Nanobody variants against a CENP-V/GFA domain-containing protein

The target was a CENP-V/GFA domain-containing protein from Sordariomycetes: MDARCQCGQIAFKTPLPKPLALYICHCSSCRRQASSAFGTSAIFPRFRLPNMDLLSVYARPTASGHTLYCYFCRNCGTRLIHATPSKDVVSVKGGCIEGLDWSKAVHIWTKSAMVPIPEGSETHSEDNTSSSFRSASTSTSSSAGSPEAHYRETQEMLDQPNDEPAPSSEADRAGGPVVGACELSG

The starting nanobody, numbered sequentially rather than by an antibody scheme: EVKLVESGGGLVQPGGSLRLSCAASGGTSSYDAMGWYRQTPGKQRDLVADISFIGSTYYGDSVKGRFTISRDNTKNTVYLQMNSLKPEDTAVYYCARSRGVLAPTDADSWPYWGQGTQVTVSS

Computed backbone of the complex, before any changes:
């Protein structure tokens, strides 16, 4: 898939013809990062980038104690990629990618949503990889032997989101599964 | 400040082997991607290989199957094992370090370079 920044100085192809997972995150942190009603995140395998001399990086700590590297165009400020050292996946910002199927996006942190969510969407009131044993989603997703099972494994490798004033969740700090596409998003 | 010190270059016969090392020091993080480039006189630097912190590798087409990049994160050192060396492998080999966890695809995007070590393959 083709991706570019607003000014066009950064342009690249994604390593797959479609993302491993696509998220719309309604949390306040993603809204601020995106300057929008929500943030977007397309998950891809880690890949090498052309023209990285045209990027700047913002490195910040995450709630789980990892470092999130946020790449943006140094000319126009467009946020493009979020990555963490310990993961073999990256978040490409969905607004920068041509041809995404947004009807398949998983909506997370919907309890903070500022806009209506399309009927039939998979939804989670918080992160879809939180300690909840059931999806908060109202979607009709089927998961047996599906790409969704792969997506959950991929998300267990992502950093913990820090969208709300932190509940002191020991499960979030136990290591093990990475929880939440929101933190990688935003 | 970031410093990169290459070692292990030298003269070798065709079909021989060498192992290059690059010790990295300085900077605030050991999570950066690292790589090897080579340059012959009058030419641009060509990618040999790069490696991520978690060990994901990428190789230039001319060295695939002959060269192996590896890293020891506890020593902040990257290695290049060069087997089945050919005369066309003769070059100055440079260690490179990225700014952040992602490897650039182009030489001009690597901000940190070592001084280089000469590898000469001749009969």
């Amino acid at each position: 898939m083709d991706a570019r920044c607003q000014c066009g100085q950064i342009a690249f192809k994604t390593p797959l013809p479609k993302p491993l997972a696509l998220y719309i995150c309604h949390c306040s942190s993603c809204r601020r990062q995106a300057s929008s009603a929500f943030g977007t995140s397309a998950i891809f395998p880690r890949f090498r980038l052309p023209n990285m001399d045209l990027l700047s990086v913002y490195a910040r700590p995450t709630a789980s104690g990892h470092t999130l590297y946020c790449y943006f165009c140094r000319n126009c400020g467009t946020r493009l990629i979020h990555a963490t050292p310990s993961k073999d996946v990256v978040s490409v910002k969905g607004g920068c990618i041509e041809g995404l199927d947004w009807s398949k996006a998983v909506h997370i942190w919907t309890k903070s949503a500022m806009v209506p969510i399309p009927e039939g969407s998979e939804t989670h009131s918080e992160d879809n990889t939180s300690s909840s044993f059931r999806s908060a989603s109202t979607s009709t997703s089927s998961s047996a032997g599906s790409p969704e099972a792969h997506y959950r494994e991929t998300q267990e490798m992502l950093d913990q989101p820090n969208d709300e004033p932190a509940p002191s969740s020991e499960a979030d700090r136990a290591g093990g599964p990475v929880v939440g596409a929101c933190e990688l998003s935003g | 400040e970031v410093k990169l010190v290459e070692s292990g270059g030298g003269l070798v016969q065709p079909g021989g082997s060498l192992r290059l090392s690059c010790a990295a020091s300085g900077g605030t993080s050991s999570y950066d991607a690292m790589g090897w480039y080579r340059q012959t006189p009058g030419k641009q630097r060509d990618l040999v290989a790069d490696i991520s912190f978690i060990g994901s590798t990428y190789y230039g087409d001319s060295v695939k199957g002959r060269f192996t990049i590896s890293r020891d994160n506890t020593k902040n050192t990257v290695y290049l094992q060069m087997n089945s060396l050919k005369p066309e492998d003769t070059a100055v080999y440079y260690c490179a370090r990225s700014r952040g966890v992602l490897a650039p695809t182009d030489a001009d995007s690597w901000p940190y370079w070592g001084q280089g070590t000469q590898v000469t393959v001749s009969s």

Nothing here was measured, and all structures and outcomes were computational predictions.

The first variant combined S29Y, I54R and L102V, and it underperformed the starting design in silico. Originally, Ser29 in CDR1 hydrogen-bonded to target Tyr69, Ile54 in CDR2 lay against target Ser86 and Asp88, and Leu102 in CDR3 nestled among target Arg46, Met52, Tyr71 and Ala83. The variant could not be placed reliably, and no single substitution could be blamed. The start remained the incumbent, the best design so far and the basis for the next variant.

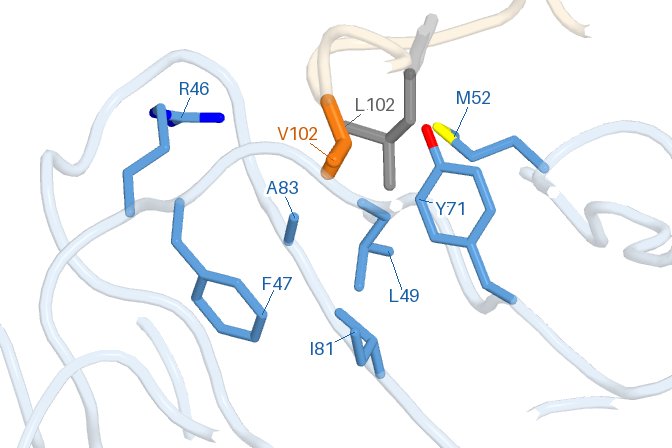
L102V, with the old side chain in gray, the new one in orange and target residues including Arg46, Met52, Tyr71 and Ala83 in blue. Each close-up shows one of several predicted models, with close polar atoms joined by dashes; the text follows the consensus of the predictions, so the two can differ.

R99L, in CDR3, was predicted to stabilize the complex and was carried forward. Both side chains touched Val57 on a target strand, but Leu99 added a hydrogen bond from its backbone to target Tyr71. A compact, nonpolar leucine probably suited the valine better than a long, charged arginine did.

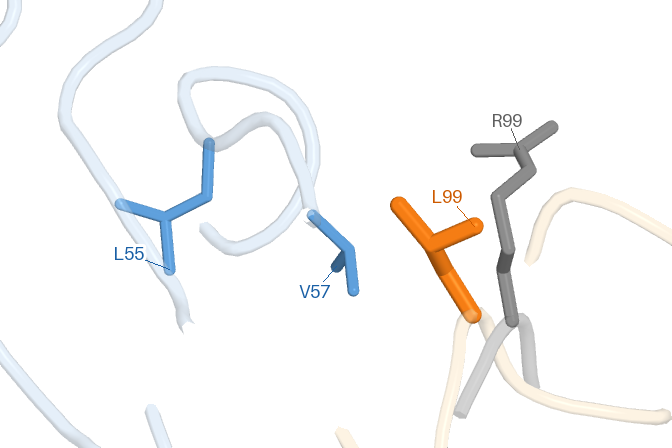
R99L beside target Leu55 and Val57.

With V101L in CDR3, computed binding went down sharply. Val101 had fitted against target Tyr69, Ala83 and Pro85 while its backbone hydrogen-bonded to target Arg46 and Tyr71. The leucine version had no dependable binding mode, suggesting that a longer side chain could not fit without displacing that backbone.

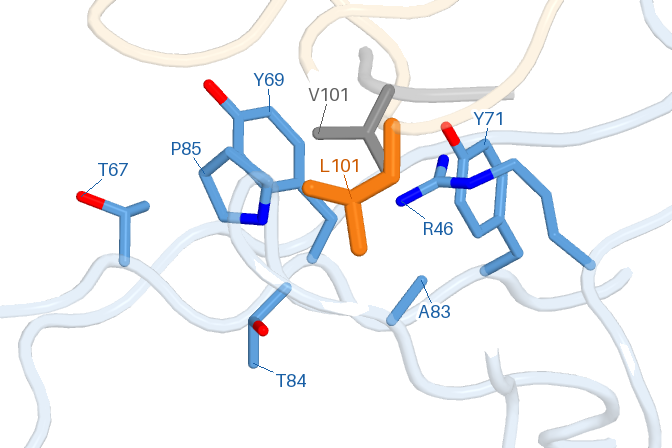
V101L overlaid on the earlier design's pose, near target Arg46, Tyr69, Tyr71, Ala83 and Pro85.

A variant carrying S52Y, I54L and L102D underperformed badly in silico. In the incumbent, Ser52 of CDR2 touched target Arg46, Ile54 met the target loop from Ser86 to Asp88, and Leu102 contacted target Leu49, Met52, Tyr71 and Ala83. The new contacts were too uncertain to read. Putting a carboxylate in the leucine's largely nonpolar surroundings was a plausible cause, although the CDR2 substitutions may also have contributed.

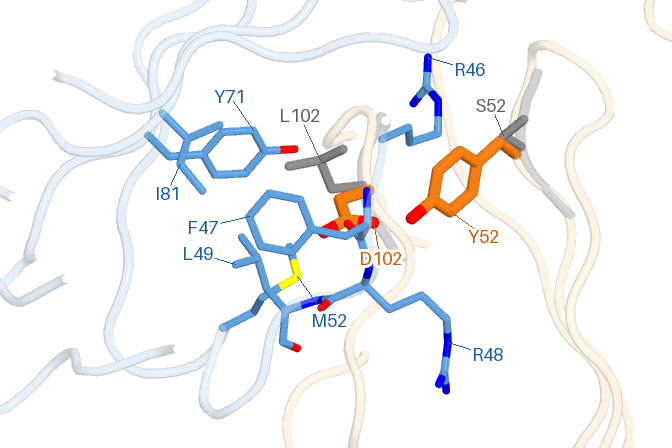
L102D and S52Y superimposed on the earlier design's pose, with target Arg46, Leu49, Met52 and Tyr71.

Together, F53Y, L99R and S109D were predicted to destabilize the complex. Tyr53 in CDR2 kept the phenylalanine's contact with target Pro85, while Arg99, which undid the earlier gain, only grazed target Val57 and Tyr71. Ser109 in CDR3 had hydrogen-bonded to target Asp53, whereas Asp109 lost that bonding and brought a negative charge alongside it, probably causing repulsion. Binder Leu102 also lost contact with target Met52, and binder Asp106 lost its bond to the backbone of target Asn51.

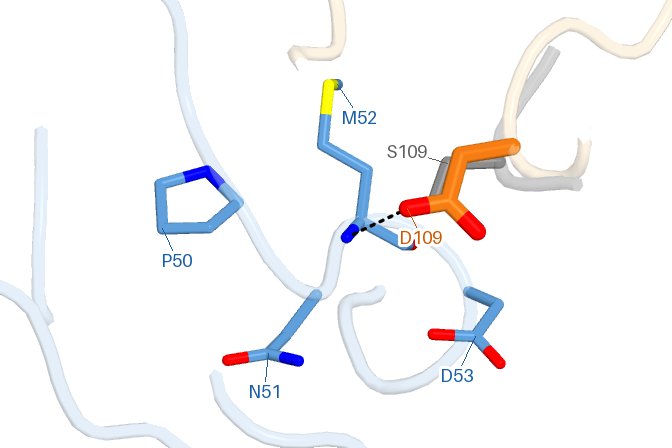
S109D next to target Pro50, Asn51, Met52 and Asp53.

Y31E, in CDR1, outperformed the incumbent in silico and was kept alongside R99L. Tyr31 had simply rested on target Pro85. Glu31 preserved that contact and added a hydrogen bond to target Tyr69. A carboxylate is a good acceptor for a tyrosine hydroxyl, which likely explained the gain.

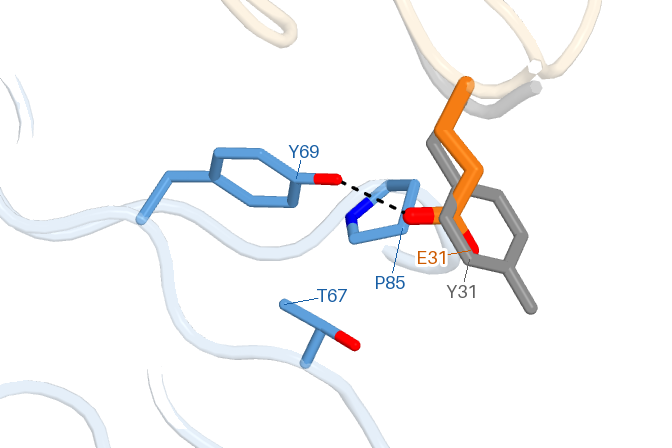
Y31E with target Thr67, Tyr69 and Pro85.

The CDR3 substitution G100T sent computed binding steeply down. Gly100 had only brushed target Tyr69 and Tyr71, and the variant could not be positioned with confidence, so contacts alone did not explain the loss. The loop may have needed glycine's small size or its unusual backbone angles.

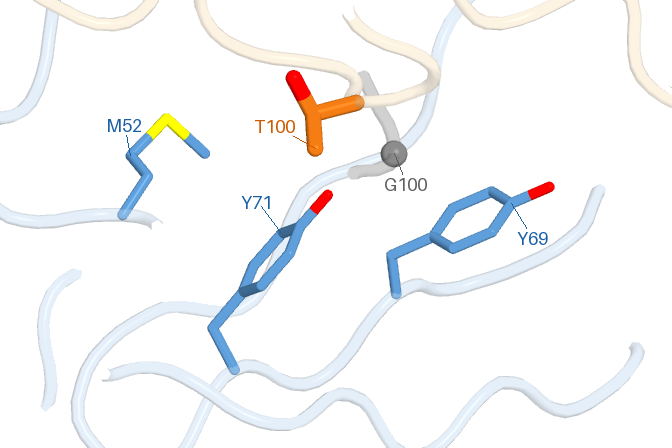
G100T near target Met52, Tyr69 and Tyr71.

I54W was predicted to destabilize the complex severely. The isoleucine's contacts with target Ser86 and Asp88 gave way to tryptophan contacts with target Arg46 and Pro85, including a hydrogen bond to the proline's backbone. These evidently did not compensate, perhaps because the bulky indole changed how the nanobody sat on the target.

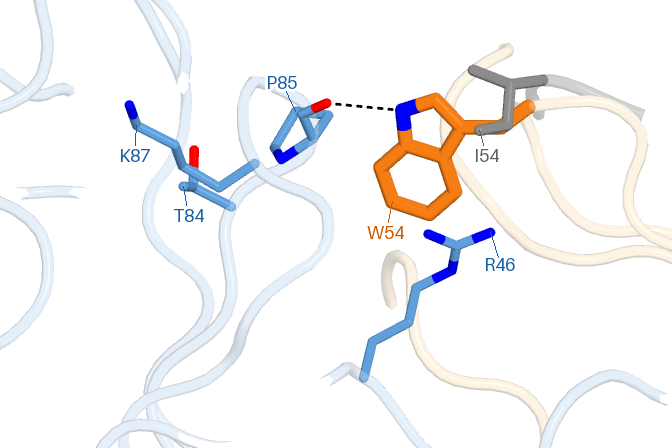
I54W with the old binder laid onto the new pose, showing target Arg46, Thr84, Pro85 and Lys87.

Next, P104M in CDR3 underperformed by a wide margin in silico. Pro104 had leaned on target Met52, with its backbone hydrogen-bonded to target Arg48. Methionine gave no trustworthy arrangement. Its long side chain may have crowded a stretch where the two backbones ran close together.

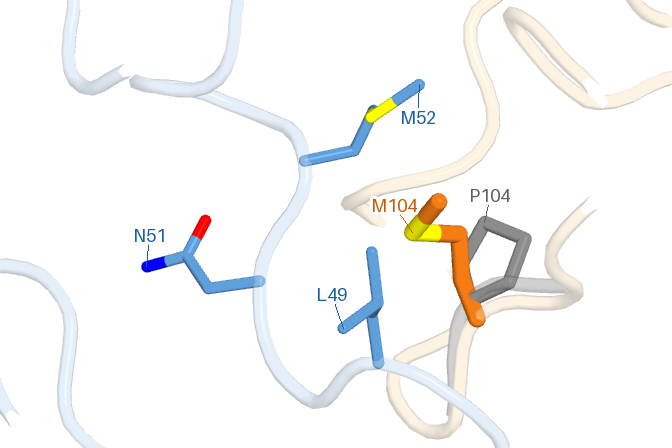
P104M alongside target Leu49, Asn51 and Met52.

When F53W, I54R and P104L were combined, computed binding went far down. The original residues had contacted target Pro85, the Ser86 and Asp88 pair, and Met52, respectively. All three replacements were larger, so crowding was a reasonable guess, but the modelled complex was too uncertain to show where.

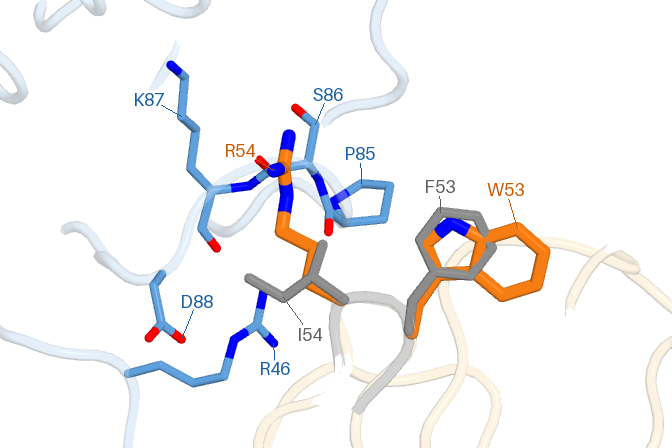
I54R and F53W placed on the earlier design's pose, with target Arg46 and Pro85 through Asp88.

The combination of D50R, L99Y and V101L was predicted to destabilize the complex greatly. No reliable placement emerged. Asp50 in CDR2 had formed a salt bridge with target Arg48, which an arginine would be expected to repel, and Leu99 had sat against target Val57. However, V101L had been very damaging alone, so the cost of the other two could not be judged here.

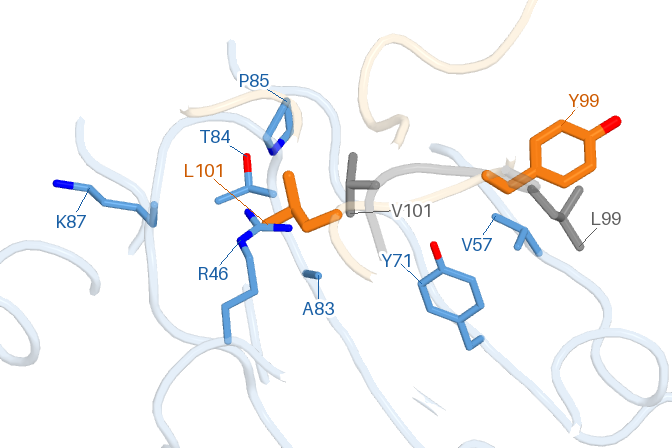
V101L and L99Y overlaid on the earlier design's pose, near target Val57, Tyr71, Ala83 and Pro85.

On its own, L99Y underperformed the incumbent in silico. Tyr99 still reached target Val57, but its backbone no longer hydrogen-bonded to target Tyr71. Arginine had lacked the same bond, suggesting that a medium-sized aliphatic side chain let this part of CDR3 settle closer to the target.

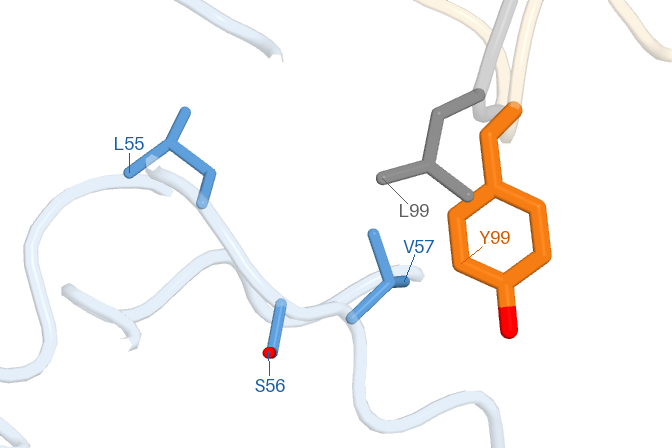
L99Y against target Leu55, Ser56 and Val57.

Computed binding went down heavily with G100V. As with threonine, the glycine's marginal contact with target Tyr69 and Tyr71 gave way to a poorly defined complex. Both replacements branch at the beta carbon, but only threonine is polar, so shape or backbone strain seemed a likelier cause than polarity.

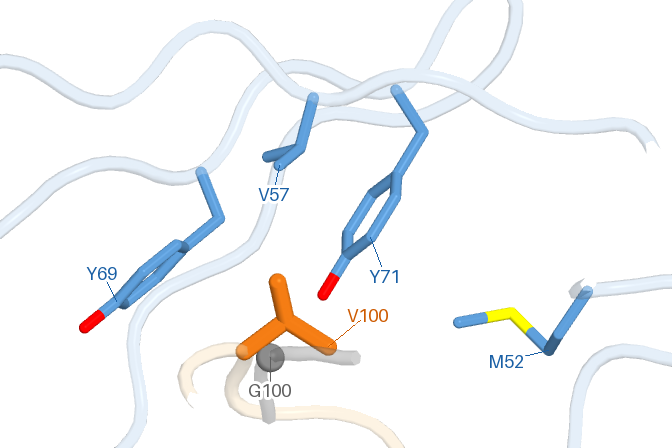
G100V among target Met52, Val57, Tyr69 and Tyr71.

A variant with I54G, V101P and P104G was predicted to stabilize the complex and became the incumbent. Gly54 made no lasting target contact. Pro101 kept the valine's contacts with target Tyr69 and Pro85 and the backbone bond to Arg46, but gave up Ala83 and the bond to Tyr71. Gly104 retained the backbone bond to target Arg48 while losing Met52.

Elsewhere, binder Leu99 gained contact with target Ser56, and binder Ser109 traded a bond to the backbone of target Asp53 for one to that of Asn51. The binder's own Ser56 lost a hydrogen bond to target Asp88, and its Leu102 left target Met52. With so many losses, the contacts did not readily explain the gain. Possibly a rigid Pro101 and a flexible Gly104 together favored the bound shape of CDR3.

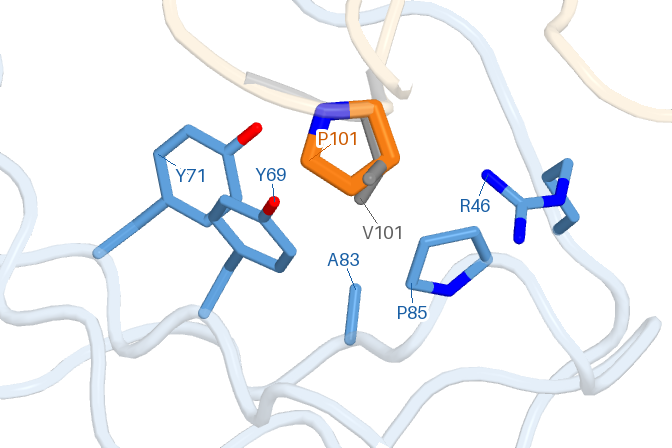
V101P with target Arg46, Tyr69, Tyr71, Ala83 and Pro85.

Adding D50Q, L99M and S109N drove computed binding down sharply. Neutral Gln50 lost the salt bridge and hardly reached target Arg48, and binder Gly104 lost its bond to the same arginine. Met99 held on to target Val57 and Tyr71 but not Ser56. Asn109 lay against target Asn51 instead of Met52 and made backbone-to-backbone bonds with target Met52 and Asp53. Binder Ser29 also lost its bond to target Tyr69, although binder Glu31 and Ala103 gained contacts with target Tyr69 and Arg48, respectively. The missing salt bridge was a likely contributor, but no variant isolated it.

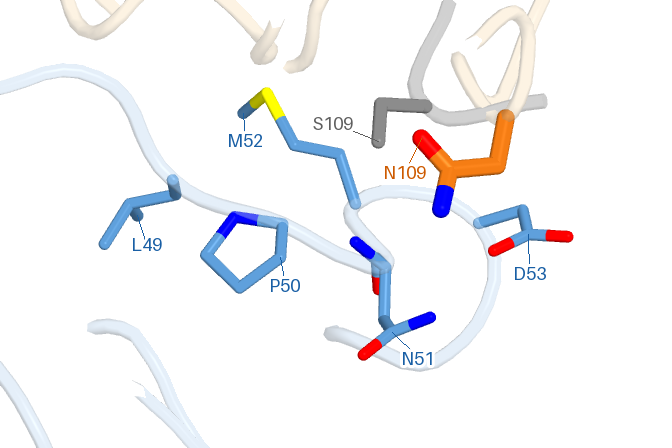
S109N beside the target stretch from Leu49 to Asp53.

G54I outperformed the incumbent in silico and was kept. Where glycine had offered no stable contact, isoleucine again lay against target Ser86 and Asp88, probably filling a gap beside that loop. This implied that the earlier triple substitution had gained through V101P, P104G or both, in spite of I54G.

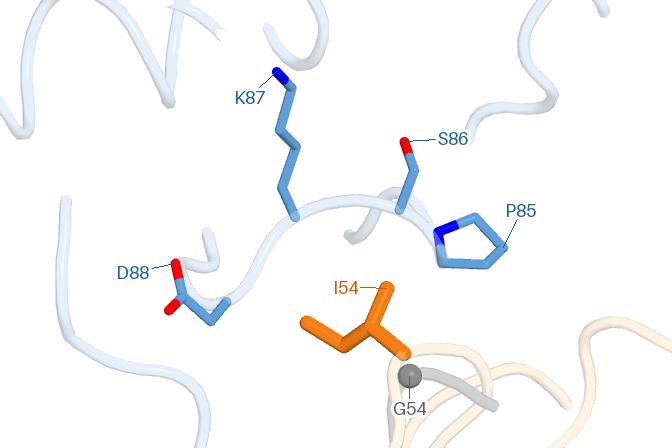
G54I with target Pro85, Ser86, Lys87 and Asp88.

That variant was the best overall. It carried Y31E, R99L, V101P and P104G, had a confidently modelled interface, and far outperformed the start in silico.

Its sequence: EVKLVESGGGLVQPGGSLRLSCAASGGTSSEDAMGWYRQTPGKQRDLVADISFIGSTYYGDSVKGRFTISRDNTKNTVYLQMNSLKPEDTAVYYCARSLGPLAGTDADSWPYWGQGTQVTVSS

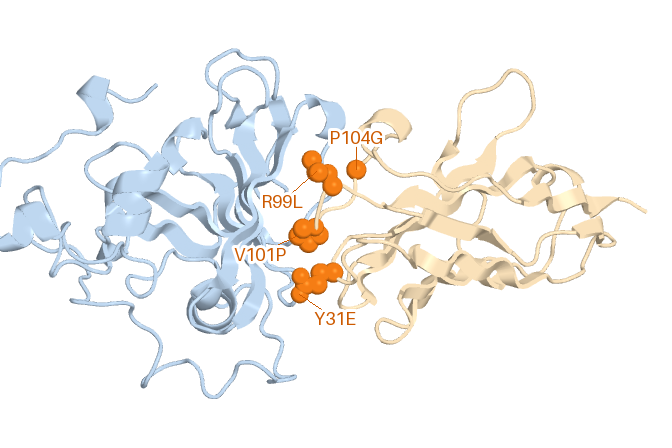
The whole final complex, with the target in pale blue, the binder in pale orange and side chains that differ from the start as orange spheres.

For this target, the predictions favored an interface built around CDR3. Nonpolar side chains suited the target's strands, with binder Leu99 on target Leu55 through Val57 and binder Leu102 among target Arg46, Leu49, Tyr71, Ala83 and Val90. The preferred loop had glycine at 100 and paired Pro101 with Gly104. Binder Ala103 and Thr105 bonded backbone to backbone with target Leu49, while the small, neutral Ser109 bonded to the target backbone at Asn51 and Met52.

Around that core, the favored design offered target Tyr69 hydrogen-bond partners in Ser29 and Glu31, and target Arg48 an opposite charge in Asp50. Binder Phe53 and Ile54 covered the target loop from Pro85 to Asp88.

The clearest things to avoid in the binder were threonine or valine at 100, leucine at 101, methionine at 104, tryptophan at 54 and, less severely, arginine or tyrosine at 99. Removing the acid at 50 or adding one at 102 or 109 also looked unfavorable, though those predictions came only from combined substitutions.